Shaping a minibinder against a Poribacteria cohesin domain

A tryptophan lies on the strands of our target, offering its broad aromatic ring to an approaching binder. The target is a cohesin domain-containing protein from a Poribacteria bacterium, and our sequence may be just one domain of it.

Here is the target: MIFVATSMLILALTAGEGEVYIPDINLQPEIRQVSVPVKVENVKGVMGIWMEIDFDPTMLEATEILLSDATKGMISSTNILKGRVIVAMAGVNPIDLDGELFRIKFRLTDKMKEGTTTRLRITKADFNEGAIEVKIKEGRITSGKPSAVTPKHKRIITWAEMKKAG

And here is the starting minibinder, 82 residues long: MEKFVTREFTANANGKVFRVTAKFPEEFEDLYPNIRQVVREWAEYVVEQRGPRKVTLYLVLRAVRDGKDVEIPVEATVEEIS

Predicted complex (target, then binder):
């Protein structure tokens, strides 16, 4: 029994132990811009990446995506949509990833008041078109300390048209 | 005169098969396997969102060549064939 349990643990360590995550970020209330890392741990043999990250566009505006040097040898395509960032990468040589994969620069909108927490969700994270299993851990951005805040101004609802990006 | 190459491959989305025709500069033909993968994923994404039988995508891919960032323009037509 111990020998079998040891074998199962070894298999778990070699099969799909990788993780992709966004750390939780706490900002001082006066900070209205933030650079958020998307990180990977123990993801080996990567030749392809497709990631979708969703956020509340009433709270956050994504302004830039910065790729890390770790993926320098890959062809990439990035796109910022309303409430979504998409990052695609492909390379011919397998690479092992551990650390920052890319960063997303955000501006906090006027709706993101002190005491507000907003989520950054990894809605898709395909490594080698899904052949490499990863665990996903989403992140949060918090401005100041959480509190119950009632807005005093009328909300302006803007129906922003999503332009089809490339 | 800048020269282009055209390559065809298939994509699968929503239980259907699509033909993808990708046109890009000849100087990047050695990168076709990677271009194909990224373009296929974009084609599948777009079709899944909208559901058209035919759509044309204009993509600009980024690569590093000789230590410098380069852009690879790709025109991709995606057409349902199933």
């Amino acid at each position: 029994m111990i020998f079998v349990a040891t074998s199962m643990l070894i298999l778990a360590l070699t099969a799909g132990e990788g993780e992709v995550y966004i750390p939780d970020i706490n900002l001082q209330p006066e900070i209205r811009q933030v650079s958020v890392p998307v990180k990977v741990e123990n993801v080996k043999g990567v030749m392809g990446i497709w990631m979708e990250i969703d956020f509340d566009p009433t709270m956050l505006e994504a302004t830039e995506i910065l790729l890390s040097d770790a993926t320098k040898g890959m062809i990439s395509s990035t796109n910022i949509l309303k409430g979504r960032v998409i990052v695609a990468m492909a390379g011919v040589n397998p690479i092992d990833l551990d650390g920052e994969l890319f960063r997303i620069k955000f501006r906090l909108t006027d709706k993101m008041k002190e005491g507000t927490t907003t989520r950054l969700r990894i809605t898709k994270a395909d490594f080698n078109e899904g052949a490499i299993e990863v665990k996903i851990k989403e992140g949060r951005i918090t401005s100041g300390k959480p509190s119950a805040v009632t807005p005093k101004h009328k909300r302006i609802i803007t129906w922003a048209e999503m332009k089809k990006a490339g | 005169m800048e020269k282009f190459v055209t390559r065809e491959f298939t994509a699968n989305a929503n239980g259907k098969v699509f033909r993808v025709t990708a046109k890009f500069p000849e100087e990047f033909e050695d990168l076709y396997p990677n271009i194909r993968q990224v373009v296929r994923e974009w084609a599948e994404y777009v079709v899944e969102q909208r559901g058209p039988r035919k759509v044309t995508l204009y993509l600009v891919l980024r690569a590093v060549r000789d230590g410098k960032d380069v852009e690879i323009p790709v025109e991709a037509t995606v057409e349902e064939i199933s």

Every complex we discuss is a computed model, and every binding outcome is a prediction rather than a measurement.

That tryptophan is the target's Trp50, and the binder's first helix meets it with Glu41, Trp42 and Tyr45. Earlier in the helix, Asn34 and Gln37 lie against the target's Ala90, and Arg40 forms a salt bridge with the target's Glu129. The binder's third strand runs beside the target's Ile75 and Ser76. Each design mutates the best binder so far, which we call the baseline.

Design 1. Against the baseline, N34K with Y45F likely loses on binding, and by a wide margin. In the starting helix, Asn34 rests on the target's Ile75, Ala90 and Gly91, while Tyr45 lies across the target's Trp50, Glu52 and Ile86 and hydrogen-bonds to its Arg84. The variant cannot be placed reliably on the target. Lysine may be too long for the first spot, and phenylalanine lacks the hydroxyl for the second, but we cannot separate the two effects.

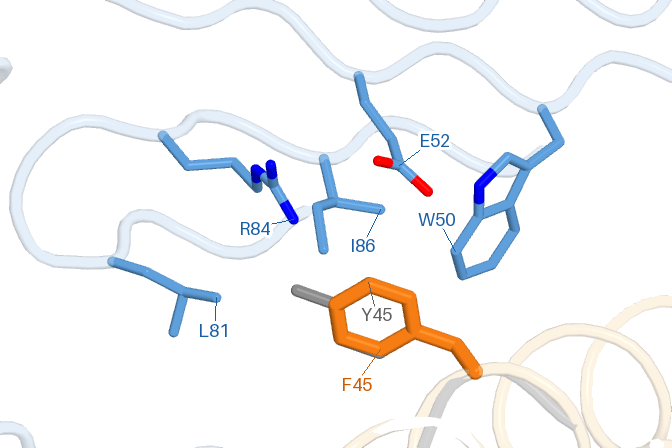
Y45F, laid onto the baseline's pose near target Trp50, Glu52, Arg84 and Ile86, with the old side chain gray, the new one orange and target residues blue. Dashes in these pictures mark polar contacts in a single prediction; the discussion ignores those that don't recur across predictions.

Design 2. We compare the Q49E variant with the baseline, and its predicted binding is about equivalent. The binder's helical Gln49 only grazes the target's Arg84, whereas glutamate forms a salt bridge with it. At an exposed edge, such a pair may barely repay the cost of shedding water. We keep glutamine.

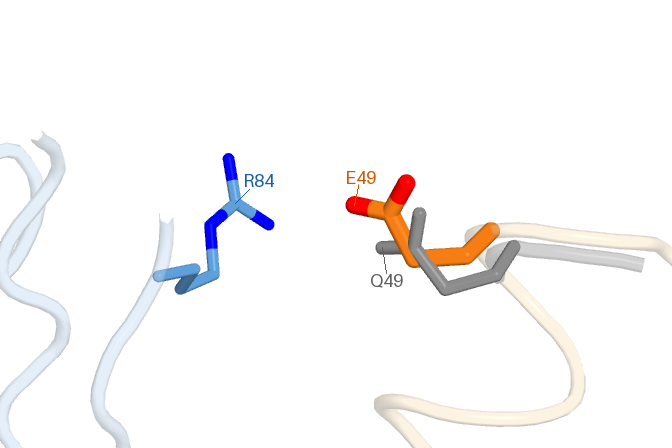
Q49E beside the target's Arg84.

Design 3. The predicted outcome of R62L for engagement of the target is a large loss. Arg62, on the binder's third strand, makes a backbone-to-backbone hydrogen bond with the target's Ser76, and with leucine no dependable binding position emerges. Leucine has the same backbone groups, so that bond alone does not explain the result. Perhaps the lost positive charge matters.

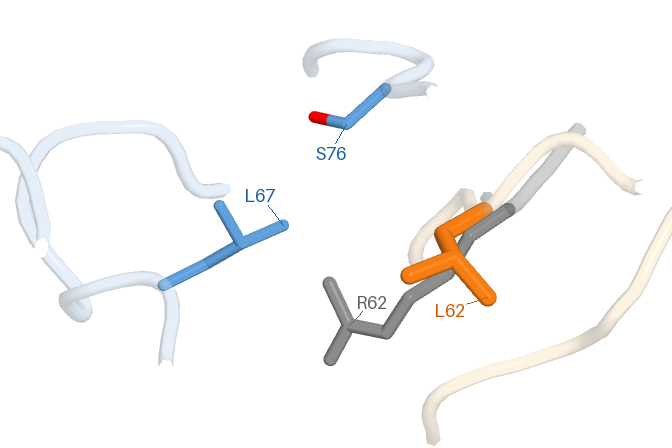
R62L near the target's Leu67 and Ser76.

Design 4. The binder with V46Y is expected to underperform the baseline. Neither valine nor tyrosine at this helix position touches the target consistently, so the contacts offer no explanation. The larger ring might disturb the binder's own packing.

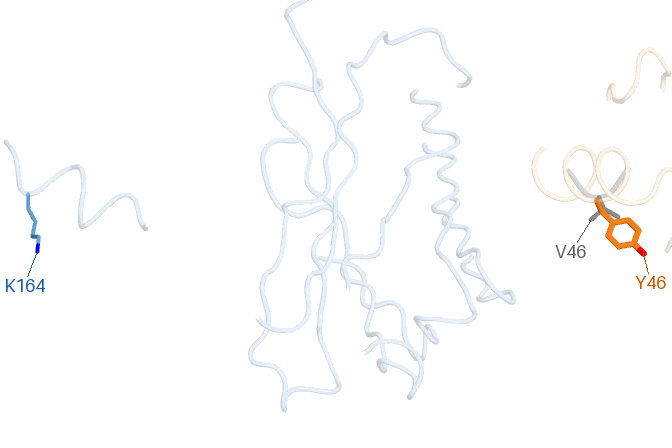
V46Y, shown with the target's Lys164.

Design 5. Here is the call for R62K with V64I: predicted binding is down. On the binder's third strand, Lys62 keeps the backbone bond to the target's Ser76, and Ile64 lies against the target's Lys72, just as valine does. Both mutations are conservative and the pose survives, but the contacts do not tell us which one costs us.

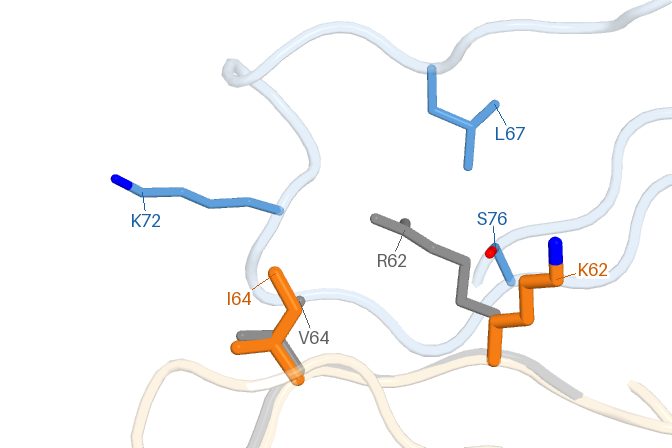
R62K and V64I near the target's Leu67, Lys72 and Ser76.

Design 6. Against the baseline, L57K likely loses heavily on binding. Leu57, also on the binder's third strand, has no lasting contact with the target, yet lysine there leaves the complex without a reliable pose. One plausible reading is that the leucine supports the binder's fold, where a charge would be poorly tolerated.

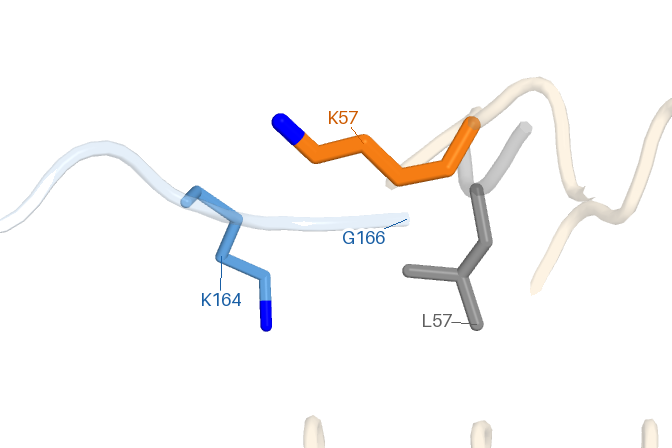
L57K, laid onto the baseline's pose, with the target's Lys164 and Gly166.

Design 7. Next we compare the variant carrying Q37G and Y45L, and its predicted binding is far worse. Glycine removes the side chain that rests on the target's Ala90, and it tends to loosen a helix. Leucine gives up both the ring that meets the target's Trp50 and the hydrogen bond to its Arg84. Either could explain why no convincing complex forms.

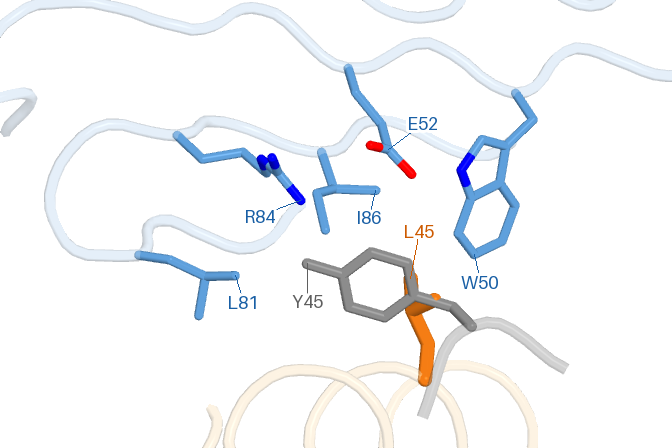
Y45L among the target's Trp50, Glu52, Leu81, Arg84 and Ile86.

Design 8. The predicted outcome of V64I alone is a loss. Isoleucine still touches the target's Lys72, and the binder's Leu61 even picks up a contact with the target's Ser77, so the contacts leave the drop unexplained. This mutation could account for the loss in design 5 without any help from R62K.

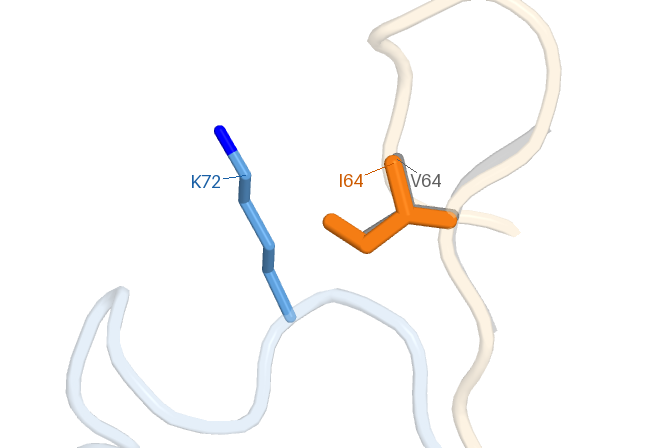
V64I against the target's Lys72.

Design 9. The binder with V64Y is expected to outbind the baseline. The partner is still the target's Lys72, so the difference presumably lies in how they meet. A flat aromatic ring can lie along a lysine's carbon chain and interact with its charge, which valine and isoleucine cannot do in the same way. We carry V64Y forward as our new baseline.

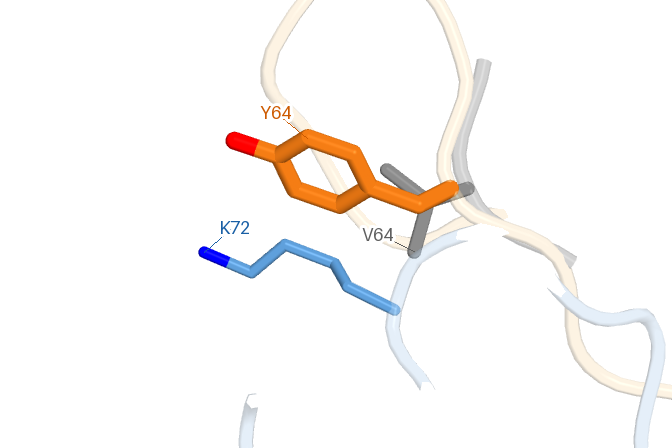
V64Y against the target's Lys72.

Design 10. Here is the call for I72V: predicted binding is down. The binder's Ile72, on its fourth strand, just brushes the target's Ile75, and the shorter valine no longer keeps in touch. The binder's Ile35 gains a contact with Ile75, apparently without making up the difference. The missing methyl group may help fill this hydrophobic junction.

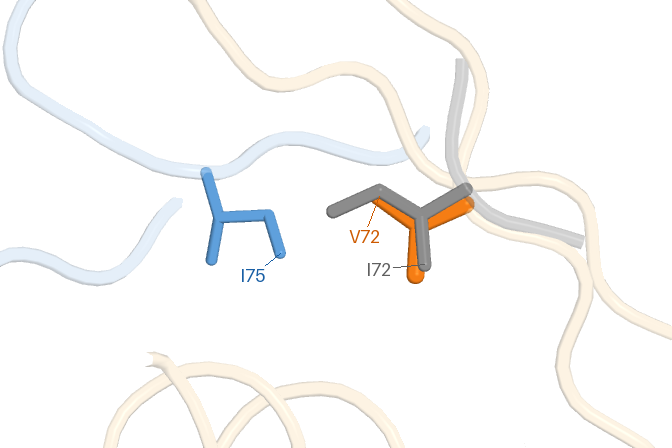
The binder's I72V near the target's Ile75.

Design 11. Against the baseline, R62E likely loses on binding by a large margin. Where arginine pairs its backbone with the target's Ser76, glutamate yields no trustworthy pose. Leucine and glutamate have now both unsettled the complex, while lysine preserves it, which suggests that positive charge helps here.

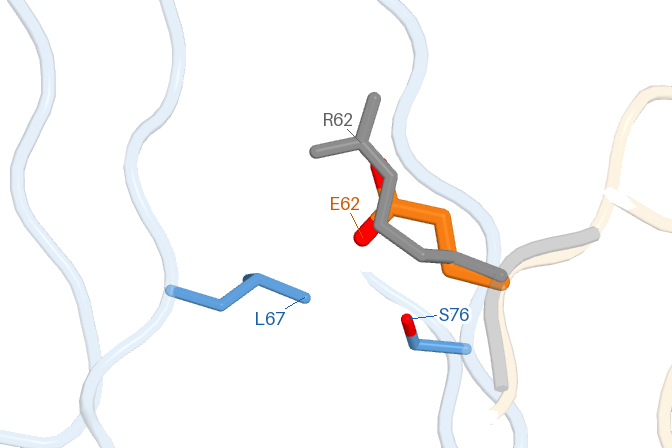
R62E, laid onto the baseline's pose, near the target's Leu67 and Ser76.

Design 12. We compare the variant with both E41K and R62E against the baseline, and its predicted binding is about equivalent. Lys41 rests on the target's Trp50 as glutamate does, Glu62 makes the backbone bond to the target's Ser76, and the binder's Val38 gains a contact with the target's Ala90. So adding E41K offsets the damage from R62E, and a positive residue at 62 is not indispensable. Lys41 may suit the target's nearby Asp126 and Glu129, or it may restore the binder's overall charge balance. We keep neither mutation.

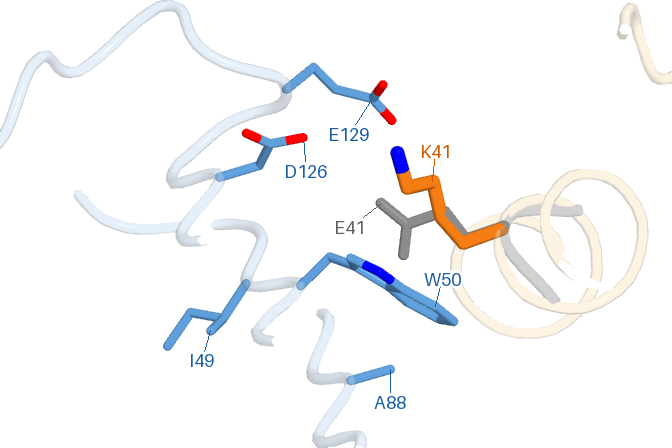
E41K near the target's Trp50, Asp126 and Glu129.

Design 13. The predicted outcome of Q37M with E44K is an improvement. In the binder's helix, Met37 takes over glutamine's contact with the target's Ala90, plausibly giving that methyl group a more hydrophobic partner. Position 44 makes no regular contact before or after, though lysine could favor the helix or the overall electrostatics. The binder's Tyr45 loses a contact with the target's Leu81. We cannot credit either mutation alone, and both join the baseline.

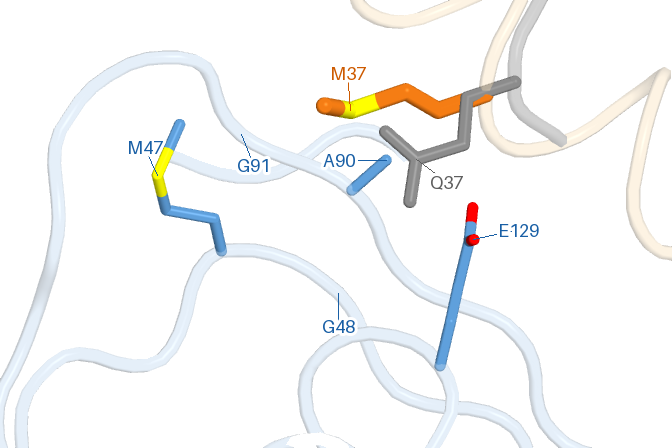
Q37M near the target's Met47, Gly48, Ala90 and Glu129.

Design 14. The binder with N34A is expected to outbind the baseline by a wide margin. Alanine meets the same target residues as asparagine: Ile75, Ala90 and Gly91. Around it, the binder's Pro33 now reaches the target's Val92, Ile35 reaches Ile75, and Met37 reaches Gly48, while the binder's Leu31 and Leu61 let go of Ile75. We infer that a small, helix-friendly side chain lets the helix settle closer without burying a polar amide. That would also fit lysine's poor showing in design 1. We carry N34A forward.

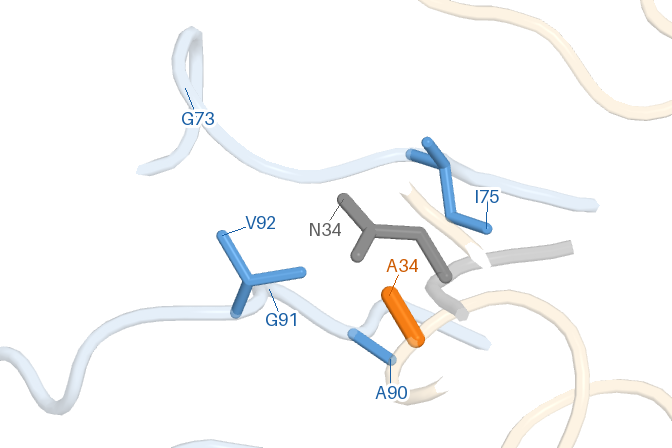
N34A against the target's Ile75, Ala90, Gly91 and Val92.

Design 15. Here is the call for M37R: predicted binding is about flat. Methionine touches the target's Gly48, Ala90 and Glu129. Arginine keeps the last two, trades Gly48 for the target's Met47, and adds a salt bridge to Glu129. The binder's Arg40 already pairs with that glutamate, so a second charge may add little. Methionine stays.

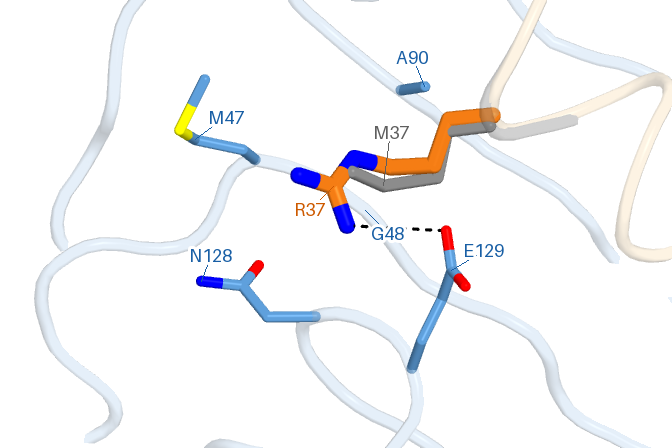
M37R near the target's Met47, Gly48, Ala90 and Glu129.

Design 16. Against the baseline, A63M likely ties on binding. Both side chains at this third-strand position touch the target's Ile75. With methionine, the binder's Leu31 and Leu61 regain Ile75 and Arg62 gains a backbone hydrogen bond to the target's Ser76, but the binder's Ile35 and Val38 lose Ile75. The extra bulk seems only to redistribute the packing, and we keep alanine.

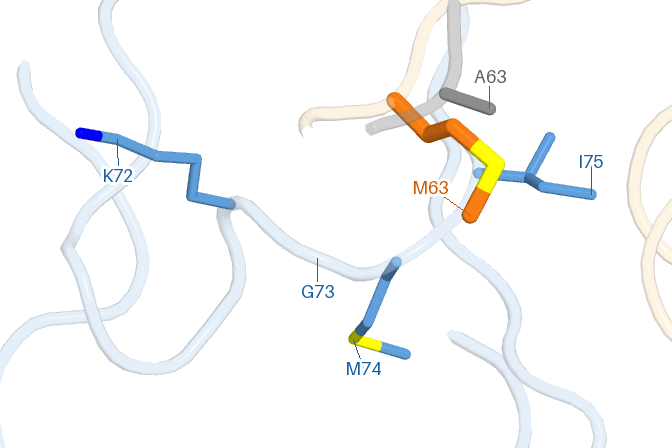
A63M near the target's Lys72, Gly73, Met74 and Ile75.

Our best binder is therefore design 14, carrying N34A, Q37M, E44K and V64Y. It has a confidently modelled interface and is predicted to bind far better than the start.

Its sequence is: MEKFVTREFTANANGKVFRVTAKFPEEFEDLYPAIRMVVREWAKYVVEQRGPRKVTLYLVLRAYRDGKDVEIPVEATVEEIS

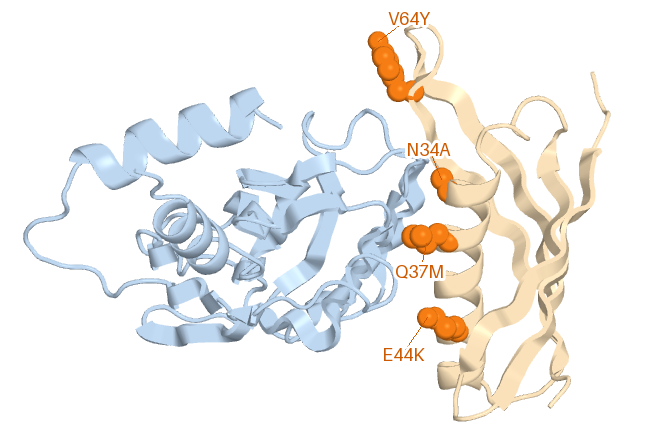
The final complex, with the target pale blue, the binder pale orange and the side chains that differ from the start as orange spheres.

So what does this target want? The predictions favor a helix that lies close against its Ile75, Ala90 and Gly91, with a small alanine at binder position 34 and hydrophobic neighbors at 33, 35 and 38. Position 37 suits a long side chain, methionine or arginine, and the binder's Arg40 supplies a partner for the target's Glu129.

Over the target's Trp50 and Ile86, the models rely on the binder's Trp42 and Tyr45, which also hydrogen-bond to the target's Ser77 and Arg84, respectively. Trp42 is never varied, and both replacements of Tyr45 fare badly, though always alongside another mutation. The binder's Glu41 sits near the target's acidic Asp126 and Glu129, and lysine there is promising but untested alone.

Along the binder's third strand, the predictions favor backbone pairing with the target's Ser76, a positive residue at 62 unless compensated elsewhere, and tyrosine rather than valine or isoleucine at 64, facing the target's Lys72. They disfavor tyrosine at binder position 46, lysine at 57 and trimming the isoleucine at 72, even though these positions touch the target little or not at all. And the added salt bridges at binder positions 37 and 49 bring no clear predicted gain, while the largest comes from making one side chain smaller.